The target is a DUF7674 family protein from Rhodocyclales, possibly a single domain of it.

Target sequence: MQTNAEFFRDARSKFPSLTEKADFHHLKYWGETPSEEQDSYSWFESVARALNSEMKREAYVKETRDFFAYVATILGNSSTEVQNCIDVAFVENLFWEVSPTKAGPYWALLPKSLQELYVDFHHRTPL

Starting nanobody, numbered sequentially along the chain: QVQLQESGGGLVQAGGSLRLSCKASGITVSTNIMTWYRQAPGKERELVALITTDGNTQTVDSVKGRFTISRDNVQNTVYLEMNNLKPEDTAVYYCNALGVYTDDRYWGQGTQVTVSS

Folding the sequences together gives this model.
């Protein structure tokens, strides 16, 4: 995975249900539907917002697990550009305003490589 | 039919110990995230400890070093060993199973733990 545009296309193709949720949050926050040319980085912030919303509802566990595994695979096989997008746009924004009680099972499903990125930035777990 | 049955609760003095058990039927504890939650009167339910399918454990800071979650796959049972109990640990303790491949969630009926000062 070499570019954020490539990552954007691949994620949307493989996770259509999550894409619908992320696009809703993207439109709500940014006022526009995402485009590959302008929003390939910021859309992954919108993905994190969508998942945080599902965590607050204690829902979407299987799809969240599958997406976490996918992102961890991309992290291990990608350019510095894509790695930075995963770290800063996605992982940094996970668990925002999610209580420790609701975050627990999703944190347990987050692969160690992504947990390390989270802890390196936040200096704590979301528990 | 899935059932989670907690036991081992009761009244104990501060500084004491209890071991809670959660016996599962209809599911396998090793293929679920198994979690202990607690709820005190007038408070929201809170996570206490969990054990993953791989056997990794996590505990919340307020009980770290005092509570230990463990699993016996042969008995299909999860335990919460609670040491150095404090009055603030008084709550109903619930066992929960979460299927990581199914989104299914199952709850036990709870067991009361009361810690007197």
């Amino acid at each position: 995975m070499q570019t954020n545009a490539e990552f954007f296309r691949d994620a949307r193709s493989k996770f259509p249900s999550l894409t619908e949720k992320a696009d809703f949050h993207h439109l709500k926050y940014w006022g526009e539907t995402p485009s590959e040319e302008q929003d390939s980085y910021s859309w992954f912030e919108s993905v994190a917002r969508a998942l945080n919303s599902e965590m607050k509802r204690e829902a979407y566990v299987k799809e969240t697990r599958d997406f976490f595994a996918y992102v961890a695979t991309i992290l291990g096989n990608s350019s510095t550009e894509v790695q930075n997008c995963i770290d800063v746009a996605f992982v940094e924004n996970l668990f925002w305003e999610v209580s420790p009680t609701k975050a627990g099972p999703y944190w347990a499903l987050l692969p160690k490589s992504l947990q390390e990125l989270y802890v390196d930035f936040h200096h704590r777990t979301p528990l | 039919q899935v059932q989670l049955q907690e036991s081992g609760g009761g009244l104990v003095q501060a500084g004491g110990s209890l071991r809670l058990s959660c016996k599962a039927s209809g599911i396998t504890v090793s293929t679920n995230i198994m979690t202990w939650y607690r709820q005190a009167p007038g408070k929201e339910r809170e996570l206490v400890a969990l054990i993953t399918t791989d056997g990794n454990t996590q505990t919340v800071d307020s009980v770290k070093g005092r509570f230990t979650i463990s699993r016996d796959n042969v008995q299909n049972t999860v335990y919460l060993e609670m040491n150095n109990l404090k009055p603030e640990d008084t709550a109903v303790y619930y066992c929960n199973a979460l299927g990581v491949y199914t989104d299914d969630r199952y709850w036990g009926q709870g067991t009361q733990v009361t810690v007197s000062s």

All structures and binding effects below are computed rather than measured, and may be mistaken.

Relative to the starting design, which is the first reference, the CDR3 mutations L98→F and R105→K weaken the predicted interaction. F98 keeps leucine's contacts with target V61 and P105, and K105 forms a salt bridge with target E58, which arginine only grazes. Binder L47, however, loses its hold on target T101, and new hydrogen bonds elsewhere apparently do not compensate.

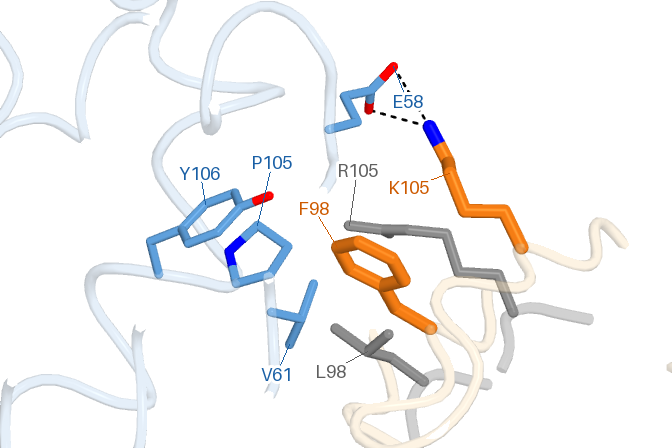
L98→F and R105→K near target E58, V61, P105 and Y106, with old side chains in gray, new ones in orange and target residues in blue. Dashes in these pictures mark polar contacts in a single prediction; the discussion ignores those that don't recur across predictions.

With I33→F in CDR1 and L98→V, predicted binding weakens sharply. In the reference, I33 rests against target L109, and L98 against target V61 and P105. The mutant has no reliable binding pose, so crowding by phenylalanine cannot be distinguished from lost reach with valine.

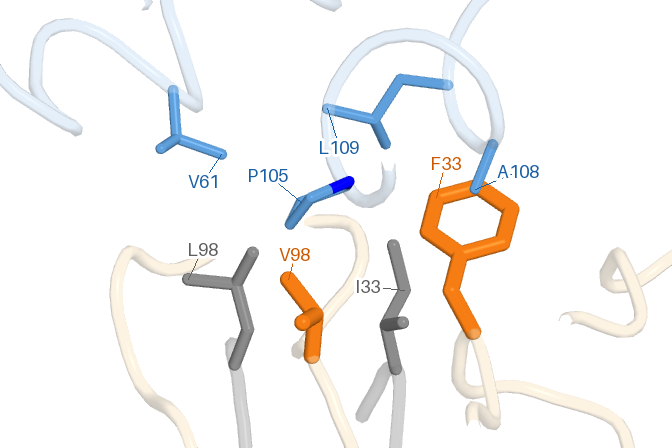
I33→F and L98→V with target V61, P105, A108 and L109.

R105→A is a large predicted loss for binding. Arginine only brushes target E58, V61 and Y106, yet its removal also costs contacts at binder L47, V100 and D103. The long, positive side chain may help position the binder beside acidic target E58.

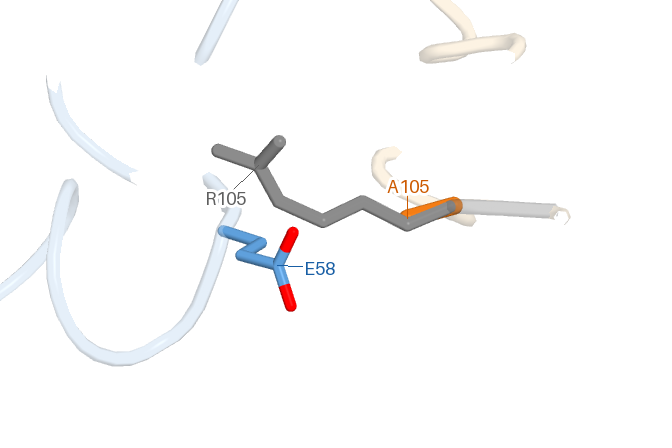
R105→A near target E58, with the earlier binder overlaid on the new pose.

Q58→L in CDR2 with Y101→E in CDR3, compared with the reference, is about equivalent in predicted binding. L58 lies against target L127 as glutamine does. E101 replaces tyrosine's packing on target R65 with a salt bridge, while binder V100 loses its backbone hydrogen bond to that arginine. Neither mutation is retained.

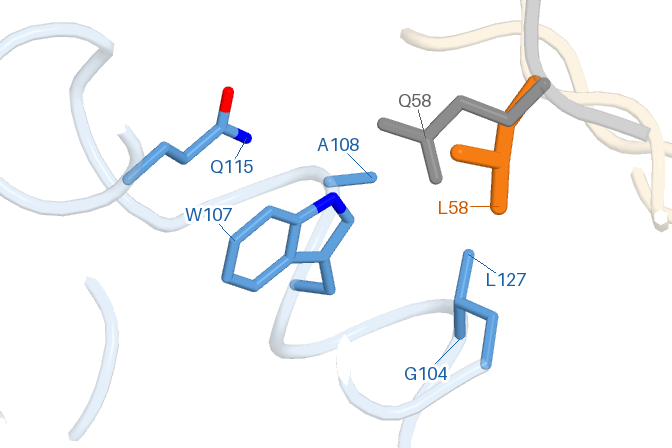
Q58→L with target G104, W107, A108, Q115 and L127.

Predicted binding under I33→V and Y101→R is impaired. The shorter V33 contacts target A108 instead of L109, and R101 brings a positive charge close to target R65. Charge repulsion and altered packing could both contribute.

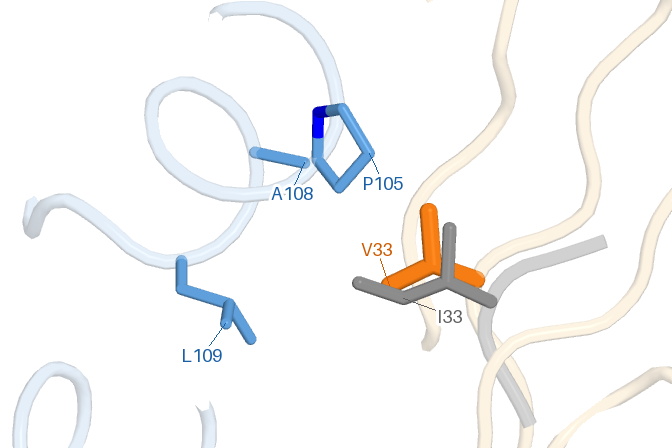
I33→V with target P105, A108 and L109.

Relative to the reference, L98→F with Y101→R makes the modelled interaction much weaker. No dependable pose emerges to compare with the original packing on target V61, P105 and R65. Repulsion from R65 is again plausible, but each mutation has also appeared in another weaker pair, and neither is isolated.

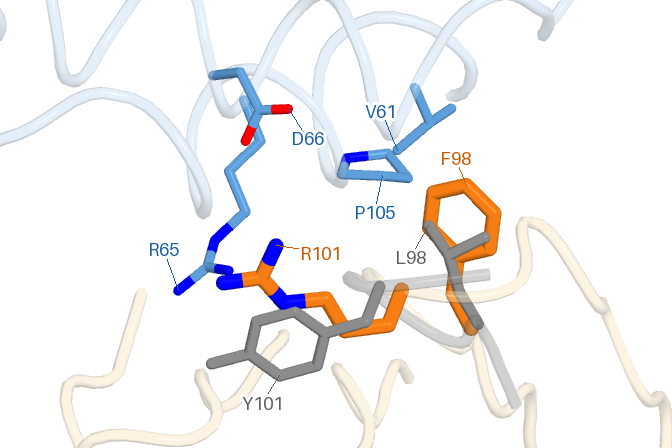
L98→F and Y101→R with target V61, R65, D66 and P105.

With Y101→E alone, predicted binding improves, and this mutant becomes the reference. Where tyrosine only packs against target R65, glutamate forms a salt bridge with it and also contacts target K62. Charge complementarity appears to outweigh the hydrogen bonds lost at binder V100 and D103. The result also suggests that Q58→L offset this benefit in the earlier pair.

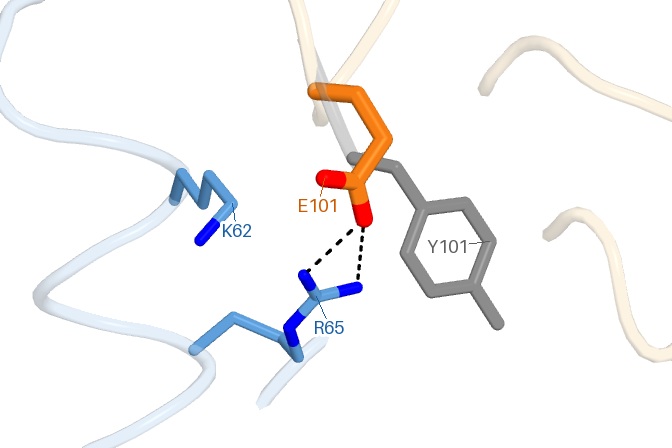
Y101→E with target K62 and R65.

The CDR3 pair L98→I and V100→R is a major predicted loss for binding, and the mutant cannot be placed on the target with confidence. The reference V100 sits against target V61, R65 and L109, where a long cation would probably be unwelcome. Isoleucine's branching could also disturb the fit of position 98 against target V61 and P105.

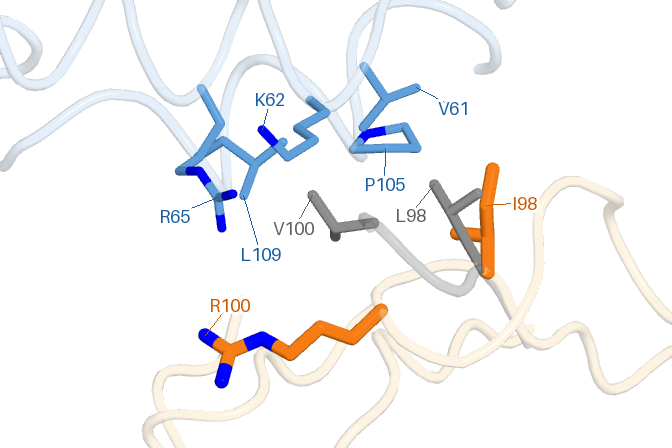
V100→R and L98→I overlaid on the earlier design's pose, with target V61, K62, R65, P105 and L109.

Q58→E with D103→Q in CDR3 is stronger than the reference in the prediction, and both are carried forward. Binder E58 keeps the hydrogen bond to target W107 and the packing on W107 and L127 that glutamine makes in the reference. D103 only packs on target V61, whereas Q103 adds hydrogen bonds to target E63 and the backbone of Y60 and V61. Binder E101 also gains a salt bridge with target K62. A neutral amide plausibly suits the neighborhood of E63 better than an acid, although the two mutations are not tested separately.

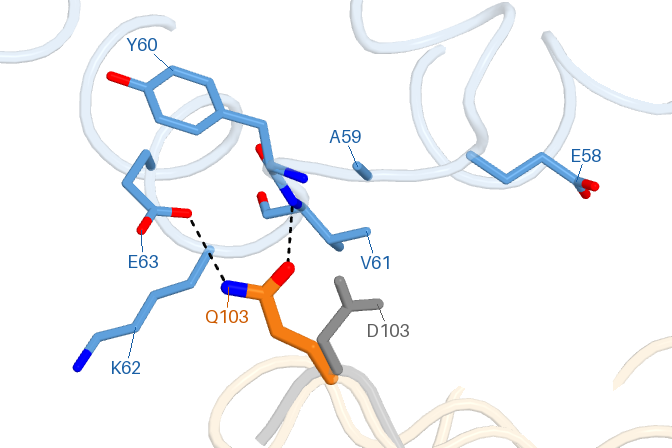
D103→Q with target E58, A59, Y60, V61, K62 and E63.

Under the CDR2 mutations L50→T and E58→D, predicted binding is impaired. Leucine packs against target G104 and A108, which threonine scarcely reaches. D58 keeps the hydrogen bond to target W107 but loses contact with L127. Both side chains are shorter, and reduced packing is the likely cost.

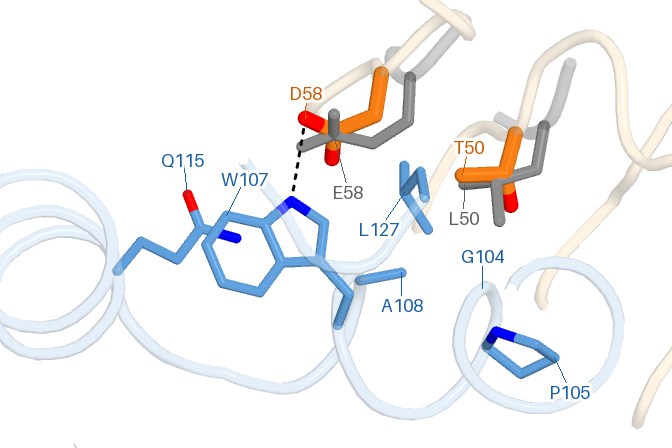
E58→D and L50→T with target G104, P105, W107, A108, Q115 and L127.

Relative to the reference, R105→I greatly weakens the predicted interaction. Arginine here donates a hydrogen bond to the backbone of target E58, whereas isoleucine makes no lasting contact. Binder V100 and E101 also lose their contacts with target K62. As with alanine, a nonpolar replacement seems to unsettle the rest of CDR3.

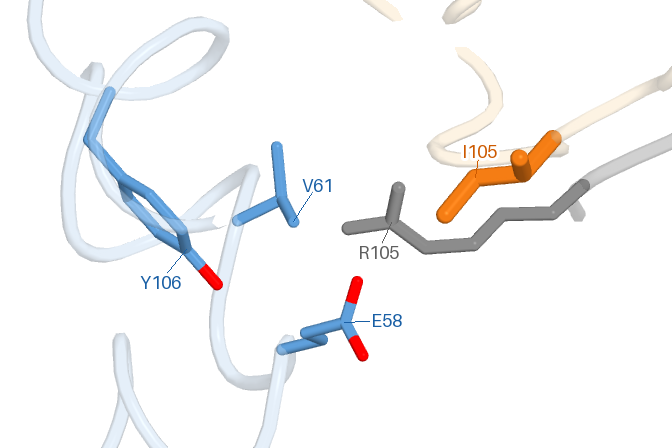
R105→I with target E58, V61 and Y106.

With D54→L in CDR2, predicted binding holds steady, and the reference is unchanged. Neither residue makes a persistent contact with the target, which probably explains why exchanging a charge for a hydrophobic group matters so little.

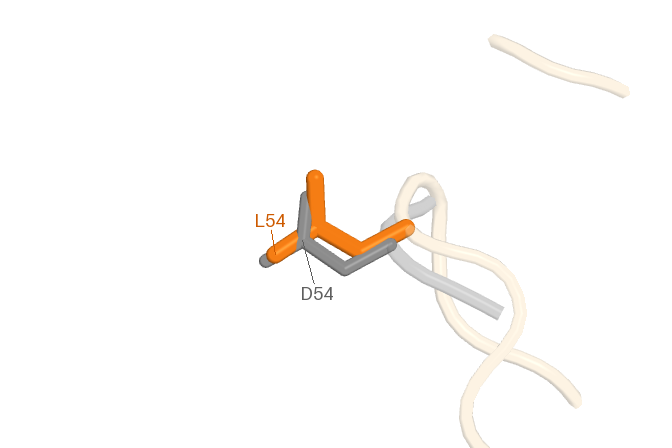
D54→L, with no target residue near enough to be drawn.

T52→I in CDR2 with L98→W is a predicted gain for binding, and this mutant becomes the reference. I52 packs against target A108, which threonine only skims. W98 keeps the contacts with target V61 and P105 and extends to target E58 and Y106, while binder L50 gains contact with P105. The broader packing seems to outweigh the loss of binder R105's hydrogen bond to the target backbone, though the credit cannot be divided between the mutations.

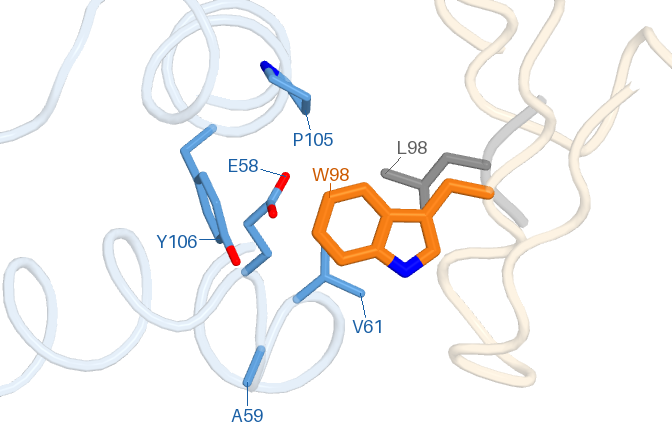
L98→W with target E58, A59, V61, P105 and Y106.

L50→E, set against the reference, is far weaker in predicted binding and yields no reliable pose. Leucine covers target G104, P105 and A108, a nonpolar stretch of helix. A carboxylate there would probably give up its water without finding a compensating charge.

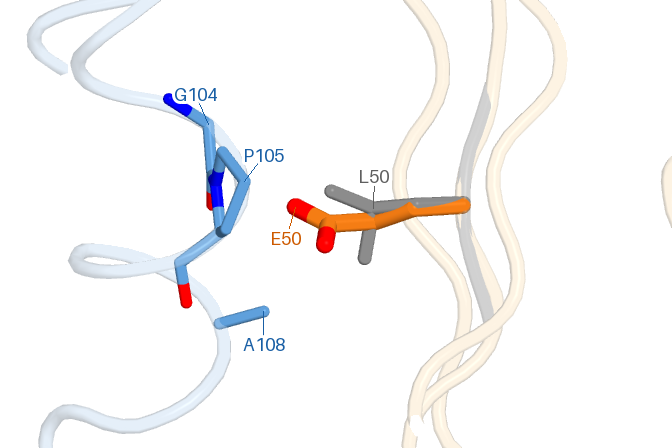
L50→E overlaid on the earlier design's pose, with target G104, P105 and A108.

Predicted binding under I33→V and L50→K is severely impaired, again without a trustworthy pose. Lysine puts the opposite charge on the same nonpolar patch, and valine shortens the side chain that meets target L109. The result fits a need for hydrophobic packing at position 50, but I33→V may contribute.

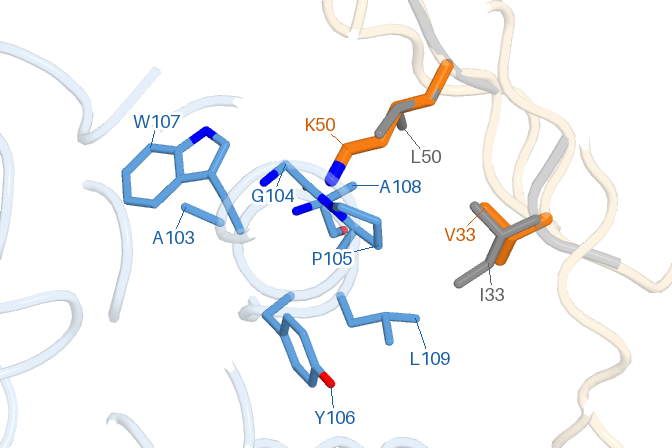
L50→K and I33→V overlaid on the earlier design's pose, with target A103, G104, P105, Y106, W107, A108 and L109.

Relative to the reference, N56→Y in CDR2 with Q103→V weakens the predicted interaction. N56 only grazes target K112, while Y56 packs on target A108 and hydrogen-bonds to W107. Binder E58 loses those same two contacts, so tyrosine may simply displace it. V103 gives up glutamine's hydrogen bond to the backbone of target V61 and most of its packing on V61 and K62.

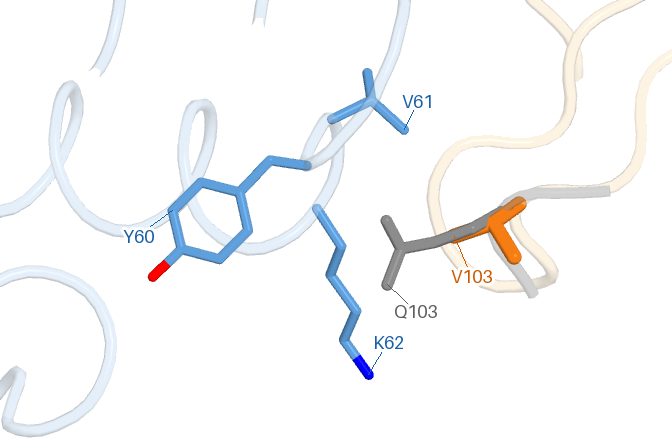
Q103→V with target Y60, V61 and K62.

The best design overall carries T52→I, Q58→E, L98→W, Y101→E and D103→Q. It has a confidently modelled interface and is predicted to bind far better than the starting nanobody.

Final sequence: QVQLQESGGGLVQAGGSLRLSCKASGITVSTNIMTWYRQAPGKERELVALIITDGNTETVDSVKGRFTISRDNVQNTVYLEMNNLKPEDTAVYYCNAWGVETQDRYWGQGTQVTVSS

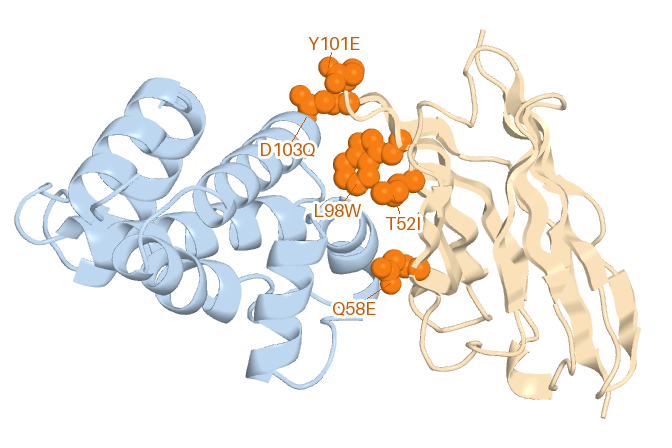
The whole final complex, with the target in pale blue, the binder in pale orange and side chains that differ from the start as orange spheres.

The predictions favor hydrophobic coverage of the target helix around G104, P105, A108 and L109, supplied by binder I33, L50, I52 and V100, with W98 spanning target V61, P105 and Y106. Framework residues Y37 and L47 rest on target T101. Around this core, they favor an acid at binder position 101 for target K62 and R65, a neutral amide at 103 for the backbone of target V61, and arginine at 105, which forms a salt bridge with target E58 in the final design. Binder position 58 appears best served by a polar side chain long enough to reach both target W107 and L127.

The clearest predicted liabilities are a negative charge at binder position 50 and nonpolar replacements for R105. Evidence from paired mutations also argues against positive charge at 50, 100 or 101, and against shorter side chains at 33, 50, 58 or 103.